User: Which surface of the target does this minibinder cover? The target is a DUF2129 domain-containing protein from Fructilactobacillus florum.

Target sequence: MSEIPARTELIIGFLNQRSLRQLAKFGDMRYASLKMHYAIMYVNQADEQQQIEKIKQLRGIKSVAVAPTATLAADFAELNQQLSEDSQLS

Starting binder: SDEEELFLAALLALVDRLVPRRFPRISSKSRERILEAVEEAFLRAMEDLGFASPEEVRVEISLKGGILTIRFTDPDGKSRTVRINLKEIAEQ

Folding the sequences together gives this model.
Amino acid sequence: MSEIPARTELIIGFLNQRSLRQLAKFGDMRYASLKMHYAIMYVNQADEQQQIEKIKQLRGIKSVAVAPTATLAADFAELNQQLSEDSQLS
Amino acid sequence: SDEEELFLAALLALVDRLVPRRFPRISSKSRERILEAVEEAFLRAMEDLGFASPEEVRVEISLKGGILTIRFTDPDGKSRTVRINLKEIAEQ
């Protein structure tokens, strides 16, 4: 069940759209907010520190943080149960 | 605030993990539209509740019938519930 490589979610503040395009080369970019100027990217946990340092060095990057998703009141087991209840045809 | 942005991005990361499980064939554009809708709903809820800091807010998430329901509850017990029709967006 846990054979999937561990990934780290990074929240990256950027100043402009050019920085965003350069950023996408460093990992799996999932979302970028042009309104709020942040991006969500996965990197391999094994490369986390190296990728953070490389990303911080890019021009136009305001900040890099590891996502605090553990602080959200989310229970994947409960949500999966709700998804099973919603698996009726839609 | 920086704390608000970090909290919002963490919420979006959670939703992004859940969307492909419910909509495995979703296009990248539709997935991004869902995340954008959640972002909009969060910002509106925070404005409506008048919160200065999201660490003071409890967030409860459920997905039923393709409807994502997010409930924000302040320390006083006042809540704001947002419903986003993910099925409708995913079909675009």

Expert: It covers a face of the target's β-sheet and extends onto the neighboring helices. All structures and binding outcomes here are computational estimates, and none has been measured.

The binder's first helix lies across target Ile11, Tyr38 and Ile40, and also reaches Arg30, Pro68, Leu72 and Leu79. Its second helix runs past target Tyr31, Ser33, Lys35 and Met36. Each variant is made from the running best, initially the starting binder, and compared with it.

User: What happens with Arg31→Glu and Ile61→Leu in the binder?

Expert: Predicted affinity falls. Binder Arg31, in the second helix, rests against target Arg30 and hydrogen-bonds to its backbone despite their like charges. Ile61, on a strand, only grazes target Leu79. Glutamate might seem a better partner for Arg30, but it cannot donate that hydrogen bond. The variant has no reliable docked arrangement, and neither replacement can be blamed alone.

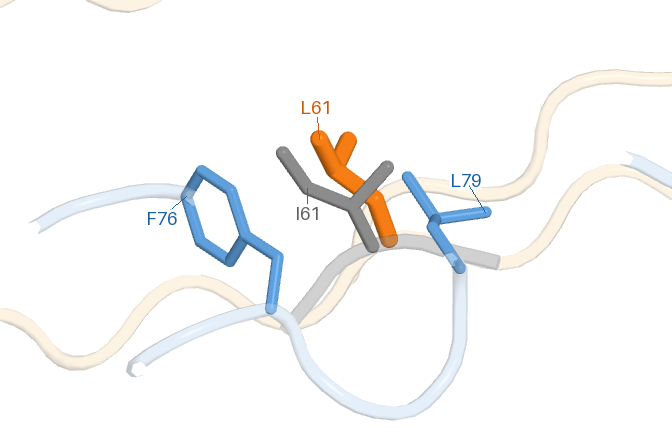
Ile61→Leu near target Phe76 and Leu79, with the old side chain gray, the new one orange and target residues blue. Each close-up shows one of several predicted models, with close polar atoms joined by dashes; the discussion ignores those that don't recur across predictions.

User: How about Ala9→Thr with Val59→Leu?

Expert: The modelled interaction gets weaker, and the binder's placement becomes uncertain. Ala9, in the first helix, nestles among target Ile11, Tyr38 and Ile40, while the strand residue Val59 has no consistent partner. Threonine may be too bulky or polar for that hydrophobic spot, though the leucine could also contribute.

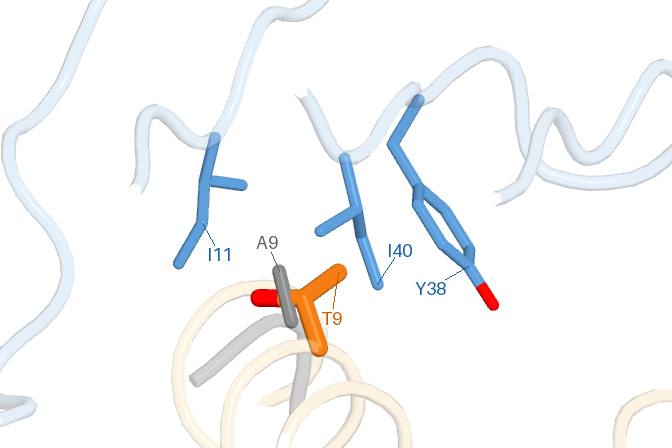
Ala9→Thr beside target Ile11, Tyr38 and Ile40.

User: And Leu8→Phe with Arg31→Tyr?

Expert: This pair is disfavored by the calculation. Leu8, in the first helix, leans on target Tyr38, and Arg31 holds the backbone of target Arg30. With aromatic rings at both positions, no dependable binding mode emerges. Both variants lacking Arg31 fare worse, which suggests it is useful, but each carries a second replacement.

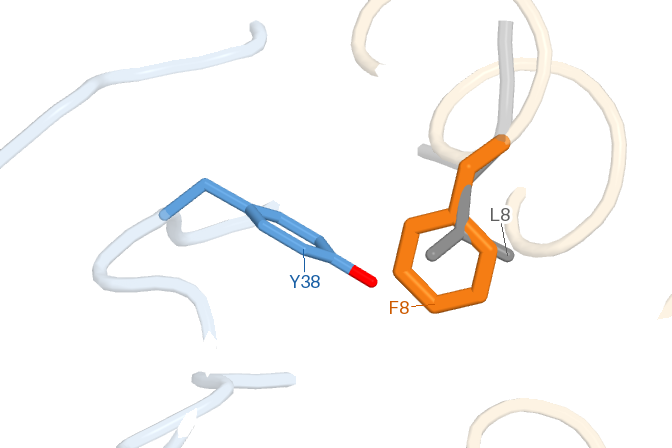
Leu8→Phe beside target Tyr38, with the variant laid onto the earlier design's pose.

User: What do Pro20→Asn and Arg22→Gln do?

Expert: Predicted binding is essentially unchanged. Neither original residue, late in the first helix, engages the target consistently. Asn20 now brushes target Arg30, Gln22 brushes target Gln82 and Asp86, and binder Leu18 gains contact with target Leu83. These additions seem too marginal to matter, and the starting binder remains the running best.

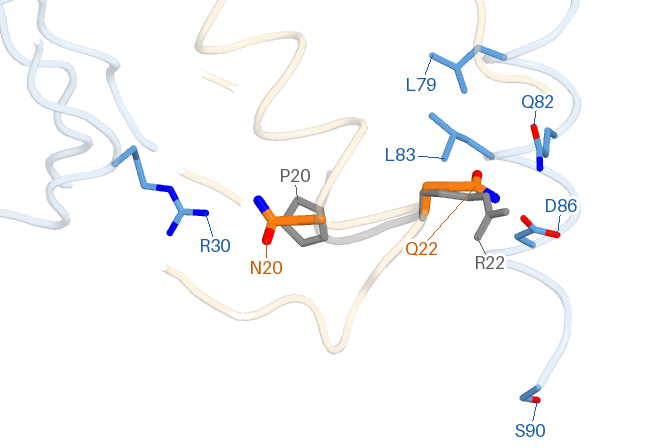
Pro20→Asn and Arg22→Gln, with target residues including Arg30, Gln82, Leu83 and Asp86.

User: What about Gly65→Arg?

Expert: The modelled interaction stays about as strong. This loop position has no lasting target contact as glycine or arginine, so the added charge finds no partner. Elsewhere, binder Leu14 loses its contact with target Leu72, at no evident cost.

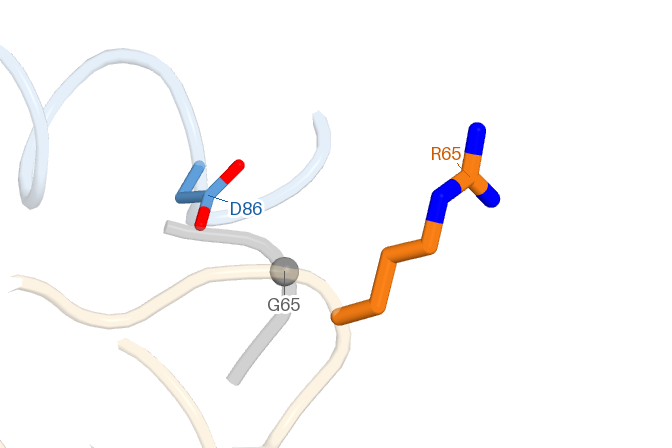
Gly65→Arg near target Asp86.

User: How does Glu39→Lys fare?

Expert: Predicted affinity falls sharply. Glu39, in the second helix, hydrogen-bonds to target Tyr31, Ser33 and Tyr38. A carboxylate is well suited to accepting bonds from their hydroxyls, whereas lysine's charged amine can only donate. The variant cannot be placed with confidence, probably because this anchor is gone.

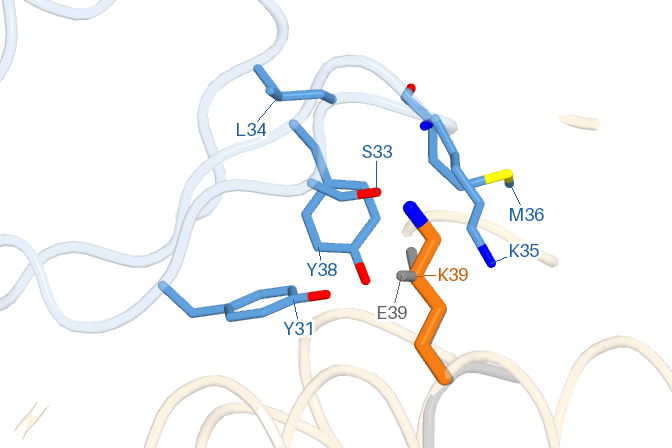
Glu39→Lys among target Tyr31, Ser33, Lys35 and Tyr38, with the variant laid onto the earlier design's pose.

User: And Lys64→Arg?

Expert: Predicted affinity holds level. Lysine and arginine at this strand position both make only glancing contact with target Asp86. The positive charge is preserved, and the larger head group adds no firm interaction.

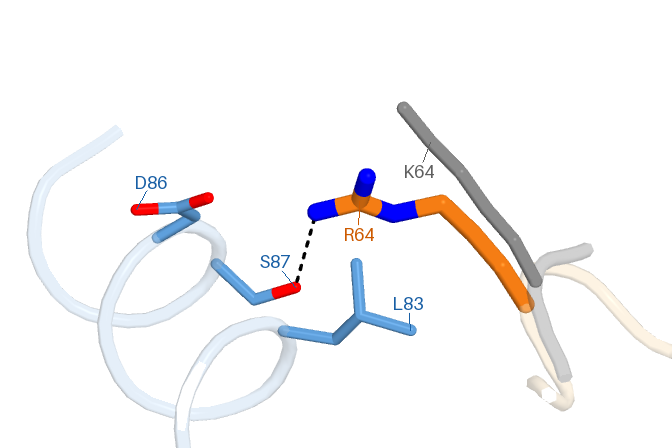
Lys64→Arg near target Leu83, Asp86 and Ser87, with the old binder laid onto the new pose.

User: What is the effect of Asp16→Ala?

Expert: Predicted binding is greatly reduced. Asp16, in the first helix, lies against target Arg30 and forms a salt bridge with it. Alanine's methyl group offers neither charge nor hydrogen bonding, and the complex no longer settles into a trustworthy arrangement. The binder appears to need a polar partner for Arg30 here.

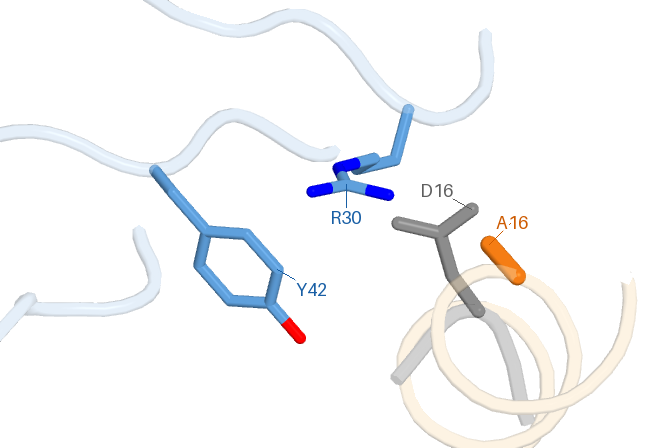
Asp16→Ala beside target Arg30 and Tyr42.

User: What if Ser62→Glu accompanies Lys64→Arg?

Expert: The calculation shows no real preference. Position 62, on the same strand, skims target Leu79 as either serine or glutamate, and a leucine offers the new charge nothing to pair with. Arg64 lacks even the faint contact that Lys64 makes with target Asp86.

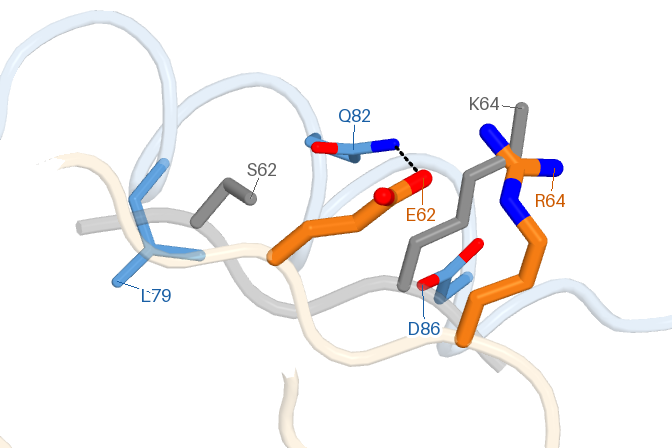
Ser62→Glu and Lys64→Arg near target Leu79, Gln82 and Asp86.

User: How about Glu5→Tyr with Glu39→Gln?

Expert: The modelled interaction gets much weaker, with no credible docking. Glu5, early in the first helix, only just reaches target Met36 and Lys62. Glutamine at 39 keeps glutamate's length but gives up its charge and an acceptor oxygen, which could weaken the bonds to target Tyr31, Ser33 and Tyr38. That fits the lysine result, although Tyr5 may share responsibility.

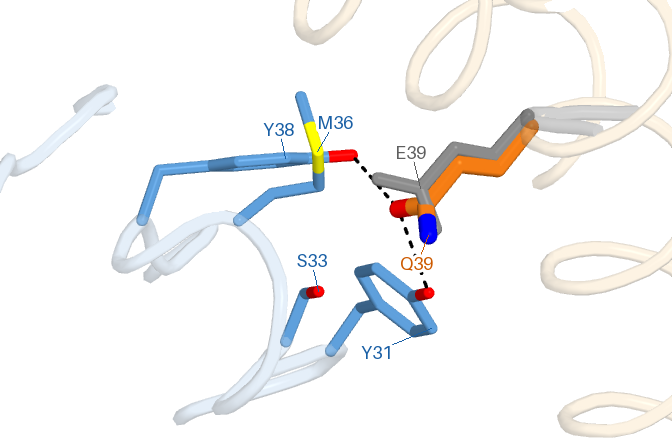
Glu39→Gln among target Tyr31, Ser33, Met36 and Tyr38.

User: What happens with Asp16→Asn and Pro20→Asp?

Expert: Predicted affinity rises substantially, and this variant becomes the running best. Asn16 gives up the salt bridge but still lies against target Arg30, and it hydrogen-bonds to target Glu9, Arg30 and Tyr42. One helical turn along, where proline had no regular partner, Asp20 takes over the salt bridge to Arg30 and also bonds to Tyr42.

The binder shifts as well. Its Ala13 meets target Ile11 as its Leu6 leaves that residue, Arg17 bonds to the backbone of target Pro68, and Glu39 settles against target Tyr31.

A plausible reading is that the acid moves to a useful new site while asparagine, which both donates and accepts hydrogen bonds, suits the mixed charges of Glu9 and Arg30 in a way alanine cannot. Neither replacement is tested alone, so the credit belongs to the pair.

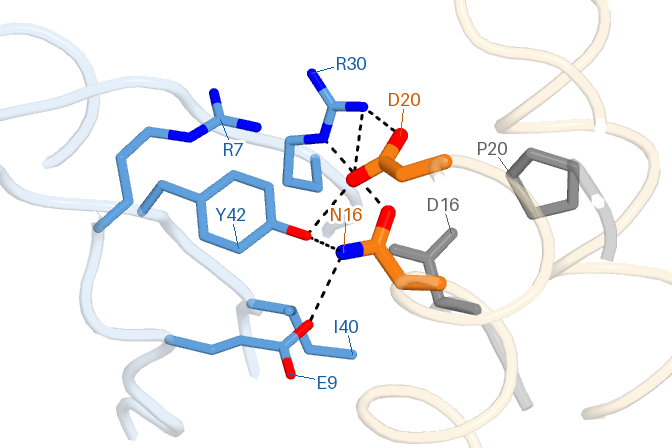
Asp16→Asn and Pro20→Asp, with target residues including Glu9, Arg30 and Tyr42.

User: From that design, what do Phe7→Leu and Glu39→Ser do?

Expert: They are expected to reduce affinity severely, and the variant's placement is unreliable. In the running best, Phe7 of the first helix has no persistent target contact, while Glu39 bonds to target Tyr31 and Ser33. Serine is uncharged and probably too short to reach them. Leu7 is not tested separately, but every variant without Glu39 does much worse.

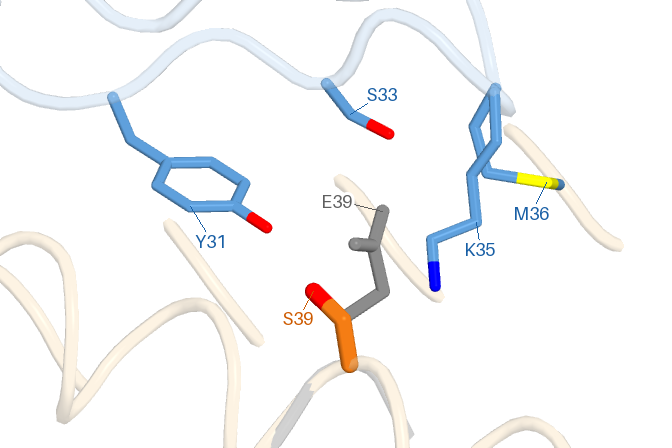
Glu39→Ser near target Tyr31, Ser33, Lys35 and Met36, with the variant laid onto the earlier design's pose.

User: And Leu18→Val with Glu40→Asp?

Expert: Predicted binding is about the same. Neither Leu18 in the first helix nor Glu40 in the second has a steady partner in the running best. Val18 gains hydrophobic contact with target Leu79 and Asp40 forms a salt bridge with target Lys35, while binder Ala13 loses target Ile11. The gains and the loss may offset each other, and the pair is not kept.

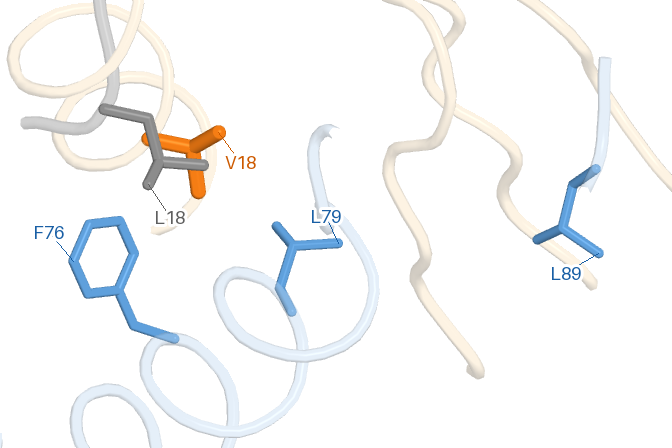
Leu18→Val near target Phe76, Leu79 and Leu89.

User: What does Leu12→Val do?

Expert: Predicted binding is improved, making this the running best. Leu12, in the middle of the first helix, only grazes target Ile40 in the preceding design. With valine the binder repositions, and Val12 sits against the rings of target Tyr31 and Tyr38. The shorter side chain stays hydrophobic and may let the helix fit the sheet more snugly. As a lone replacement, it can take the credit.

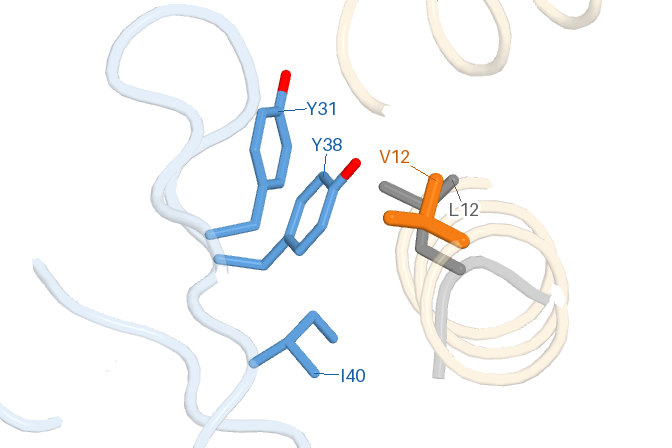
Leu12→Val beside target Tyr31, Tyr38 and Ile40.

User: How does Leu14→Ala fare?

Expert: There is no appreciable change in predicted affinity. Leu14, in the first helix, lightly touches target Glu9 and Leu83, and alanine keeps only the slight contact with Glu9 as the pose shifts. The larger side chain apparently contributes little to this interface. The running best keeps its leucine.

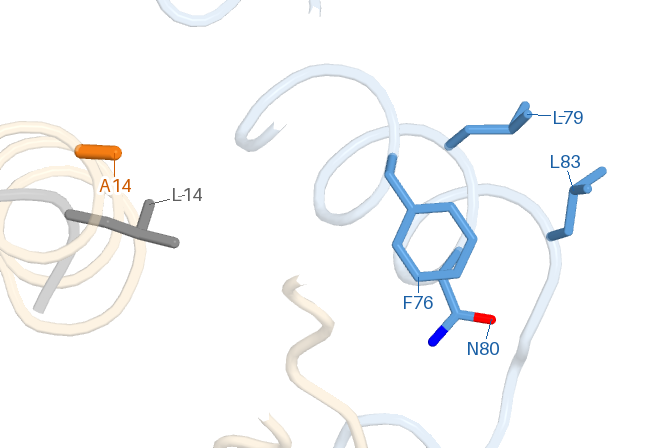
Leu14→Ala near target Phe76, Leu79, Asn80 and Leu83.

User: What about Glu40→Tyr?

Expert: The modelled interaction is neither stronger nor weaker. Neither side chain engages the target consistently, so exchanging an acid for a ring has little to act on. Unlike its neighbor Glu39, this second-helix position seems tolerant.

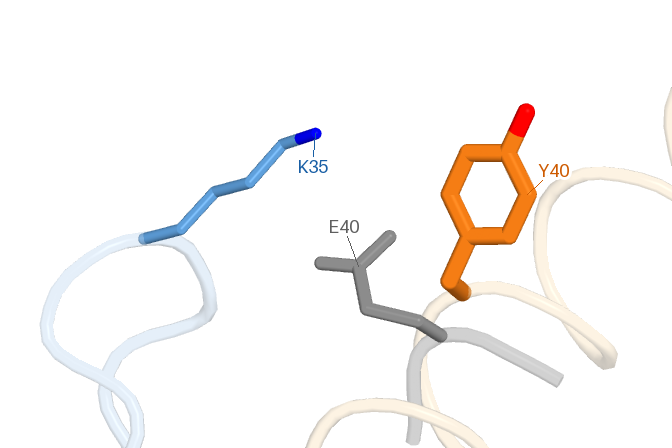
Glu40→Tyr near target Lys35.

User: And Lys64→Thr?

Expert: Predicted binding is effectively unchanged. Lys64 has no stable target contact in the running best, and neither does threonine, although its branched shape generally suits strands. Together with the arginine variants, this suggests that the position matters little to the interface.

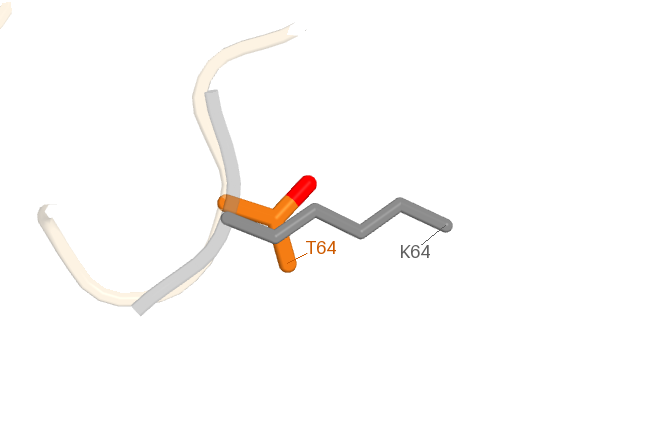
Lys64→Thr with the old binder laid onto the new pose and no target residue close enough to be drawn.

User: What happens with Leu11→Ile?

Expert: Predicted affinity stays much the same, so the replacement is not kept. Neither isomer at this first-helix position makes sustained contact with the target. The pose shifts, for reasons the contacts do not explain.

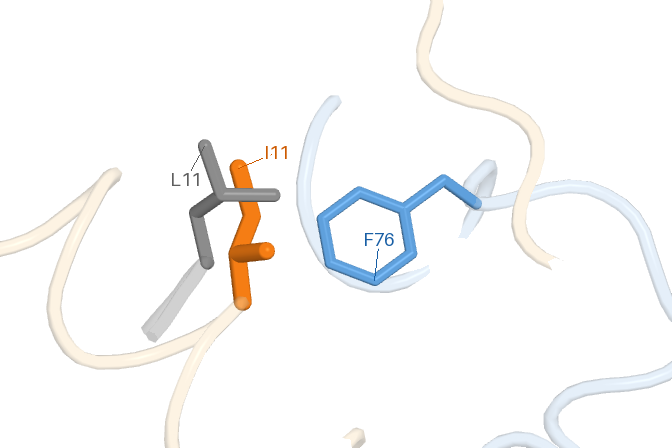
Leu11→Ile near target Phe76.

User: Which design is best overall, and what does this target want from a binder?

Expert: The best design carries Leu12→Val, Asp16→Asn and Pro20→Asp. Its predicted binding is far better than the starting binder's, and its interface is modelled with confidence.

Final binder: SDEEELFLAALVALVNRLVDRRFPRISSKSRERILEAVEEAFLRAMEDLGFASPEEVRVEISLKGGILTIRFTDPDGKSRTVRINLKEIAEQ

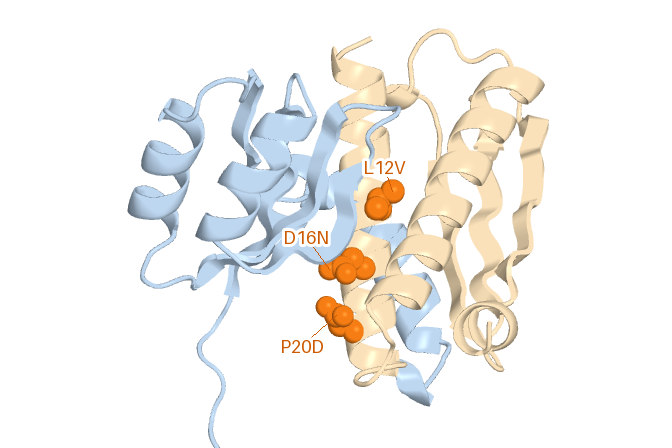
The whole final complex, with the target pale blue, the binder pale orange and the side chains that differ from the start as orange spheres.

The predictions favor compact hydrophobic side chains where the first helix crosses the sheet. Binder Ala9, Val12 and Ala13 together cover target Ile11, Tyr31, Tyr38 and Ile40, with Leu8 against target Met36 and Tyr38. Valine is preferred to leucine at 12. Larger residues at 8 and 9 warrant caution, though they appear only in paired replacements.

Next to that patch, the calculation favors a polar network. Binder Asn16 hydrogen-bonds to target Glu9 and Tyr42, Asp20 pairs with target Arg30 and bonds to Tyr42, and Arg17 forms a salt bridge with target Glu9. In the second helix, it favors keeping Glu39, which finally bonds to target Ser33 and Tyr38, and more tentatively Arg31, at the backbone of target Arg30.

Around the edges, binder Asp2 and Glu5 pair with target Lys62, Arg58 pairs with target Glu78, and Val59 and Ile61 meet target Leu79 and Leu83, although no variant isolates their contributions. The replacements tried at binder positions 11, 14, 18, 22, 40, 62, 64 and 65 make little predicted difference. The changes the predictions most strongly disfavor are stripping the polar group from position 16 and giving up the glutamate at 39.